The binder covers an exposed strand of a lipoyl-binding domain-containing protein from Planctomycetia, together with the loops beside it, a surface that mixes aliphatic and acidic side chains. In the starting design, a 73-residue minibinder, a short strand pairs with this target strand while the first helix lies against a neighbouring loop. All structures and effects on binding described here are computed, not measured.

Target sequence: MEYEVLVPEMDLPTATLTLSGWLANSGDQVESGSPLCEVCAGDILVEIAARHEGIFHRSLLEVDECLAVGMPLGVIEISE

Starting binder sequence: QLSIAEILLIAARAAKSLEEAEEIYKKLNEYVAENRPEDPGMYFRPDPEKFESLSEEEREEARRQAQELLAQQ

Each variant is made from, and compared with, the best design so far, called the template. Residues belong to the binder unless assigned to the target.

The first variant combines Y25V and E38Y. Tyr25, in the second helix, rests on target Ile44, and loop residue Glu38 grazes target Arg51. Predicted affinity decreases sharply. No reliable pose emerges, so neither mutation can be singled out.

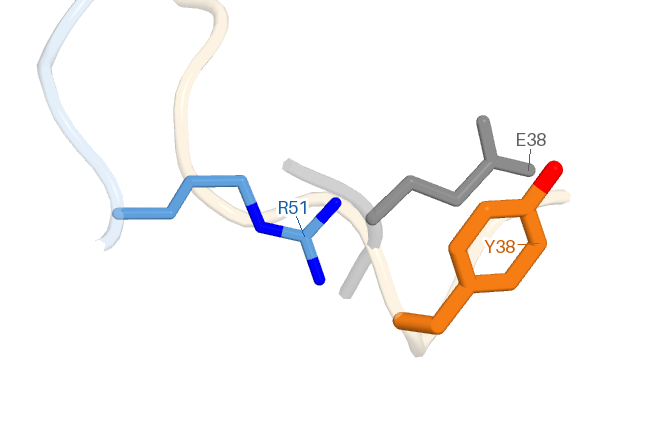
E38Y beside target Arg51, with the old side chain in gray, the new one in orange and target residues in blue. Dashes in these pictures mark polar contacts in a single prediction; some don't hold up in repeat predictions, and the text doesn't count them.

Y25K is next paired with R45T. Besides the Tyr25 contact, this alters loop residue Arg45, which forms a salt bridge with target Glu38 and meets target Leu45 through packing and a backbone hydrogen bond. The modelled interface deteriorates severely. The pose is again uncertain; lost packing, lost charge pairing or both may be responsible.

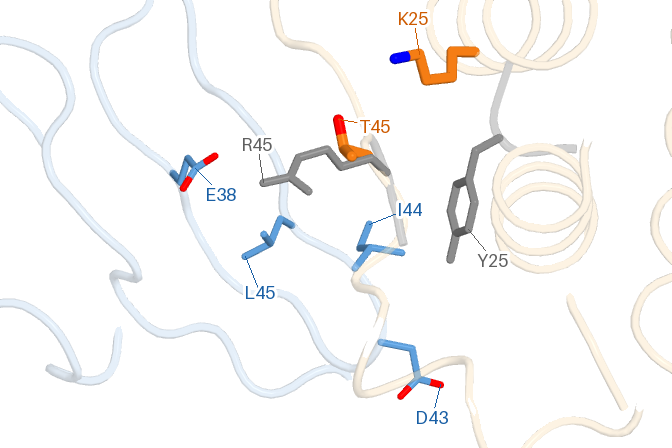
R45T and Y25K with target Glu38, Asp43, Ile44 and Leu45.

D39V and G41Y change a loop aspartate that brushes target Arg51 and a strand glycine whose backbone bonds to target Ala49. The variant is inferior by the score. Tyr41 keeps that bond and lies against target Gly33, Ala49 and Arg51, while Val39 makes no lasting contact. The added packing leaves the decline unexplained.

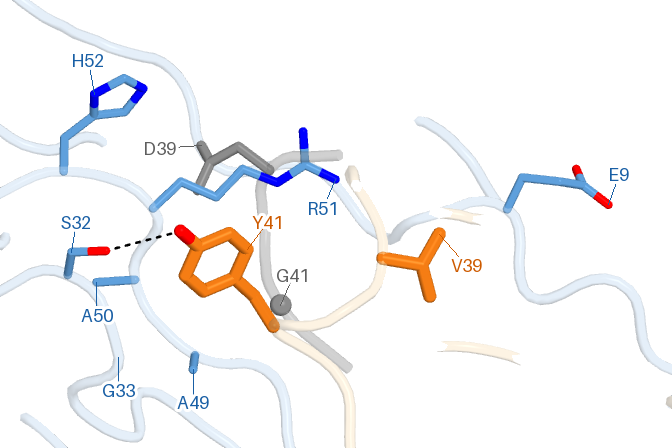
G41Y and D39V near target Gly33, Ala49 and Arg51.

A5I enlarges a first-helix alanine that only just reaches target Asp11. Predicted affinity increases, and the variant becomes the template. Ile5 now sits against Asp11, probably filling space that a methyl group leaves open.

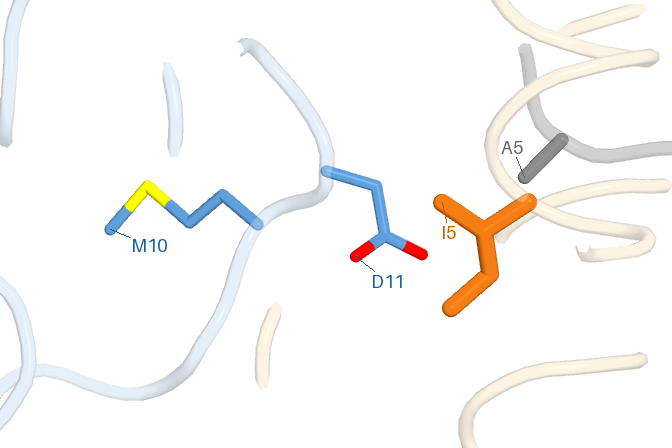
A5I with target Met10 and Asp11.

M42A shortens a strand methionine that lies on target Pro8 and Val46. The modelled interaction gets much weaker. The binder cannot be placed reliably, suggesting that side-chain bulk here helps seat the strand.

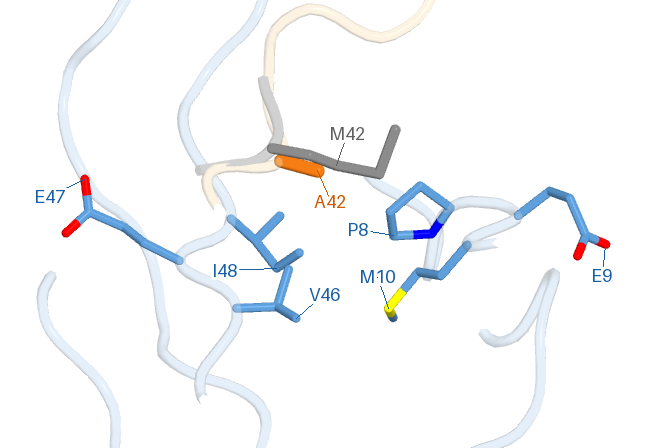
M42A among target Pro8, Met10, Val46 and Ile48.

R13D reverses the charge of a first-helix arginine that touches target Asp43 and forms a salt bridge with it. Predicted affinity is essentially unchanged, and the template stays. Asp13 has no stable contact and several others lapse, but Lys50 gains a salt bridge to target Asp43, which may compensate.

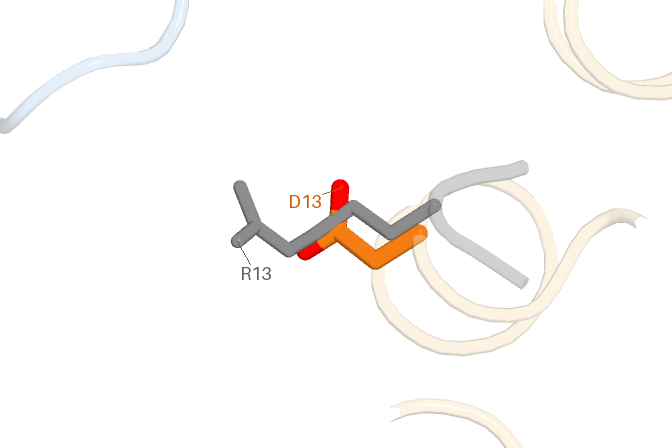
R13D, with the old binder overlaid on the new pose and no target residue near enough to draw.

D39G and G41M are introduced together. In the template, Asp39 touches target Pro8 and bonds through its backbone to target Arg51, while Gly41 pairs with target Ala49. The modelled interface improves, and both mutations are carried forward. Both hydrogen bonds persist, Met41 covers target Ala49 and Arg51, and the Pro37 backbone also bonds to that arginine. Since Tyr41 also added packing, the benefit may depend on side-chain shape or on a more flexible loop.

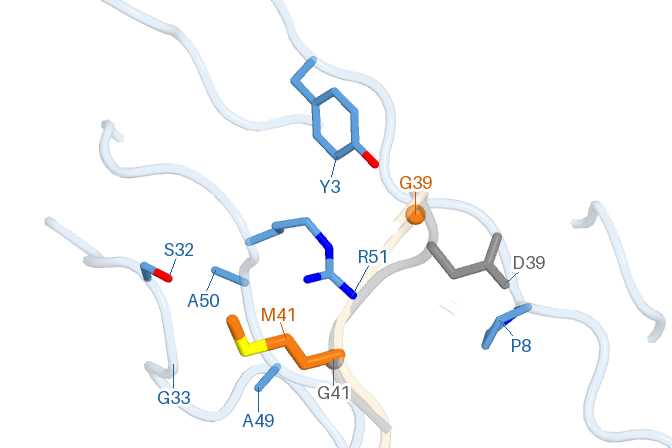
G41M and D39G near target Pro8, Ala49 and Arg51.

M42Q puts a polar side chain of similar length in place of the methionine on target Pro8 and Val46. The variant is level with the template by the score and is not retained. Gln42 still touches Pro8 and trades the Val46 contact for a hydrogen bond to the target Glu9 backbone. Set beside the alanine result, this suggests that reach matters more than strict hydrophobicity.

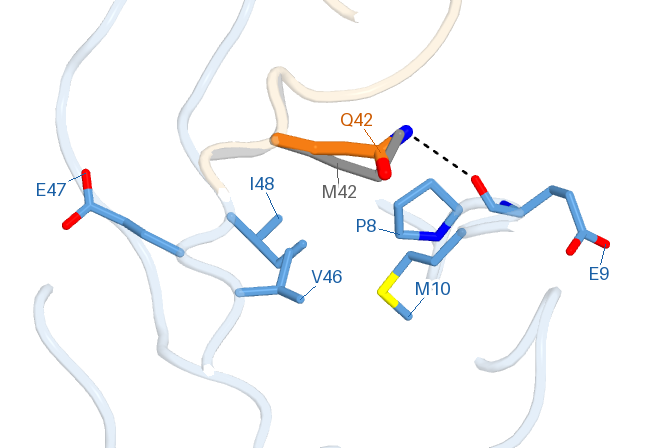
M42Q with target Pro8, Glu9 and Val46.

S3Y and L9M alter a serine near the N-terminus, which touches target Asp11 and bonds to its backbone, and a first-helix leucine resting on target Ile44. Predicted affinity decreases. Met9 reaches target Leu12 as well as Ile44, but Tyr3 finds no consistent partner. Loss of the serine hydrogen bond is a plausible cause, though it is not isolated.

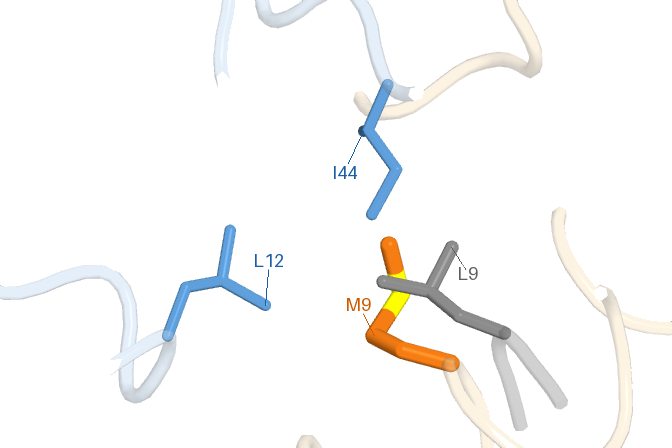
L9M with target Leu12 and Ile44.

E38D trims the loop glutamate that grazes target Arg51. The modelled interaction holds steady, leaving the template as it is. Asp38 makes the same marginal contact, as expected of a peripheral position.

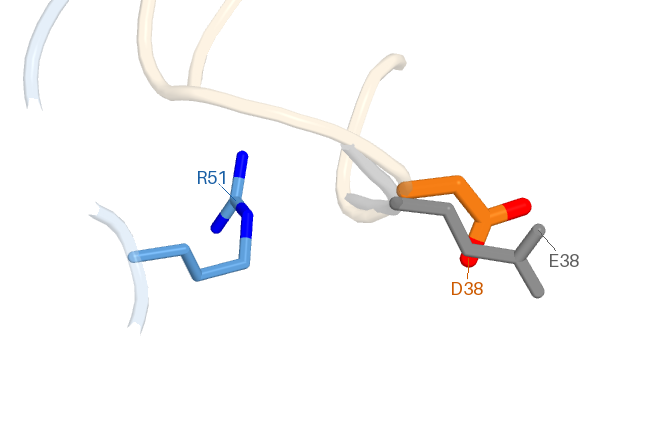
E38D beside target Arg51.

E38K reverses that same charge, while F44Y adds a hydroxyl to a strand phenylalanine lying on target Ile44 and Val46. Predicted affinity hardly moves, and neither mutation is kept. Lys38 remains marginal. Tyr44 contacts target Met10 and Val46 and bonds to the Met10 backbone, perhaps only repaying the cost of removing water from its hydroxyl.

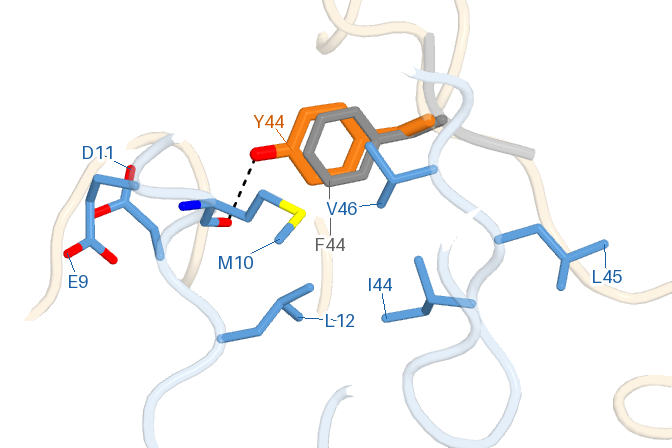
F44Y among target Met10, Ile44 and Val46.

A14G and M41V change a first-helix alanine without a regular target contact and the methionine over target Ala49 and Arg51. The modelled interface improves greatly, and this variant becomes the template. Val41 preserves the methionine's contacts, and Gly14 remains unengaged. Elsewhere, Leu9 gains target Leu12 and Pro13, and Ser3 bonds to the target Asp11 side chain. Valine's preference for strands may steady the pairing, or glycine may let the helix settle differently.

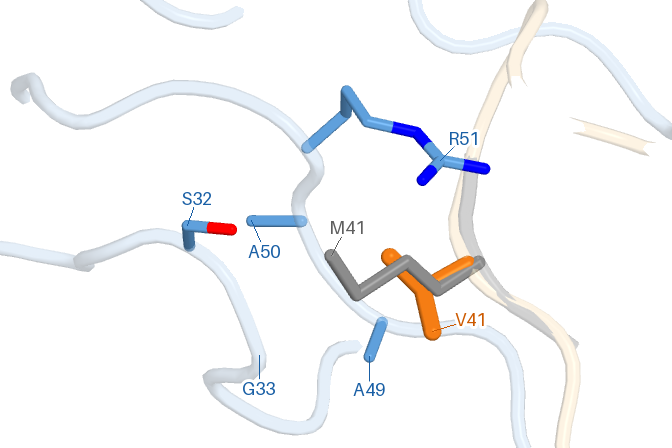
M41V with target Ala49, Ala50 and Arg51.

P40M and P46M replace the prolines flanking the strand. Pro40 nestles among target Val5, Pro8 and Ile48, whereas Pro46 skims target Asp43 and Leu45. By the score, the variant is far inferior. Met40 merely brushes target Ala49, Met46 has no persistent contact, and Glu6 and Leu9 lose target Pro13. Vacating the hydrophobic patch probably matters, although lost rigidity at either site could contribute.

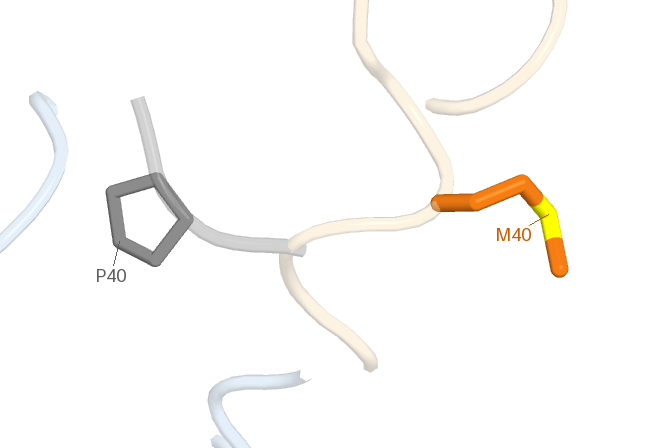
P40M, with the old binder superposed on the new pose and no target residue within drawing range.

R36Y and L54I affect two loops. Arg36 forms a salt bridge with target Asp11 and hydrogen bonds with target Glu9 and Arg51; Leu54 lightly touches target Asp43. The modelled interaction is about as strong as before, and the template stands. Tyr36 hydrogen-bonds to Asp11 and keeps the backbone bond to Arg51, while Ile54 stays peripheral. A neutral donor apparently can replace the charge.

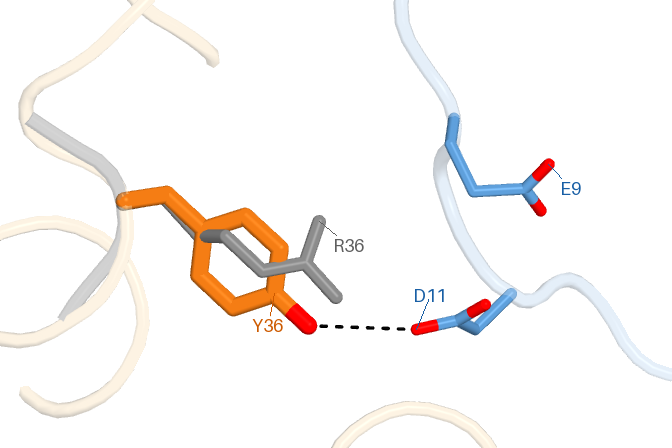
R36Y with target Glu9 and Asp11.

P40Y and D47I replace the proline on target Val5, Pro8 and Ile48 and a loop aspartate that touches target Asp43 and Leu45, with a backbone bond to the former. The modelled interface deteriorates. Tyr40 lies on target Arg51 instead of the patch, and Ile47 adds target Ile44 but loses the backbone bond. Both Pro40 replacements thus leave the patch, suggesting that a compact ring fits best, though neither is tested alone.

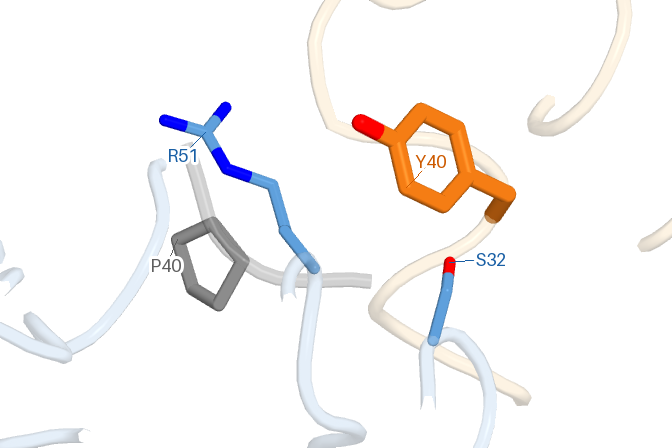
P40Y near target Ser32 and Arg51, with the old binder overlaid on the new pose.

R13N and R36H replace the arginines that form salt bridges with target Asp43 and Asp11, respectively. Predicted affinity increases, and both mutations are kept. Asn13 has no stable contact, and His36 hydrogen-bonds to Asp11 while giving up the bonds to target Glu9 and Arg51. Ile5 gains target Leu12 and Phe44 regains target Ile44, although Glu6 and Leu9 leave target Pro13. Repacking may help, but the contacts do not clearly explain the gain.

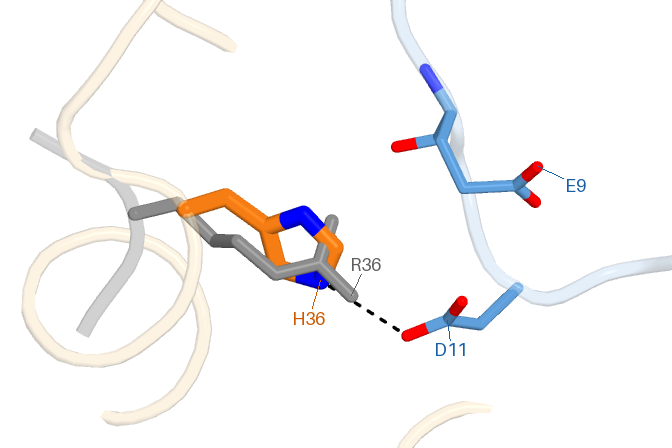
R36H with target Glu9 and Asp11.

This last variant is the best overall and is far superior to the start by the score, with a confidently predicted interface. Relative to the start, it carries A5I, R13N, A14G, R36H, D39G and G41V.

Final binder sequence: QLSIIEILLIAANGAKSLEEAEEIYKKLNEYVAENHPEGPVMYFRPDPEKFESLSEEEREEARRQAQELLAQQ

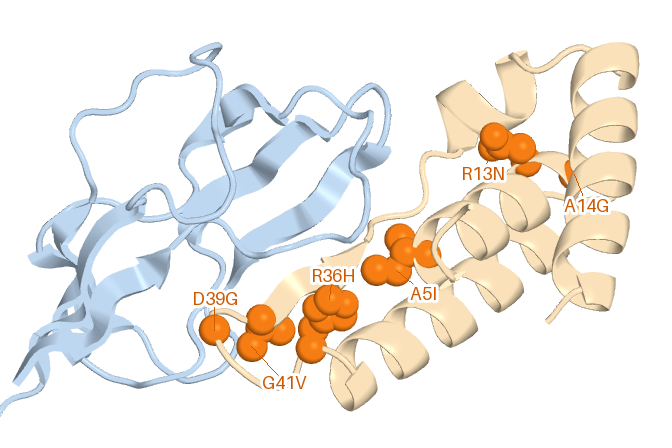
The final complex, with the target in pale blue, the binder in pale orange and side chains that differ from the start as orange spheres.

The predictions favor a binder that pairs its backbone at positions 41, 43 and 45 with target Ala49, Glu47 and Leu45, and surrounds that pairing with well-fitted side chains. These are proline at 40, a long residue such as methionine or glutamine at 42, and an aromatic ring at 44. Valine at 41 and glycine at 14 and 39 accompany predicted gains, though only in paired mutations. Around target Asp11 and Leu12, the models favor isoleucine at 5 and retain leucine at 9, with hydrogen-bond donors at 3 and 36.

Salt bridges from positions 13 and 36 appear dispensable, while Arg45 and Lys50 still meet target carboxylates in the final model. The clearest change to avoid is truncating position 42. Variants replacing Ser3, Tyr25, Pro40 or Arg45 also lose predicted affinity, although each carries a second mutation that may share the blame.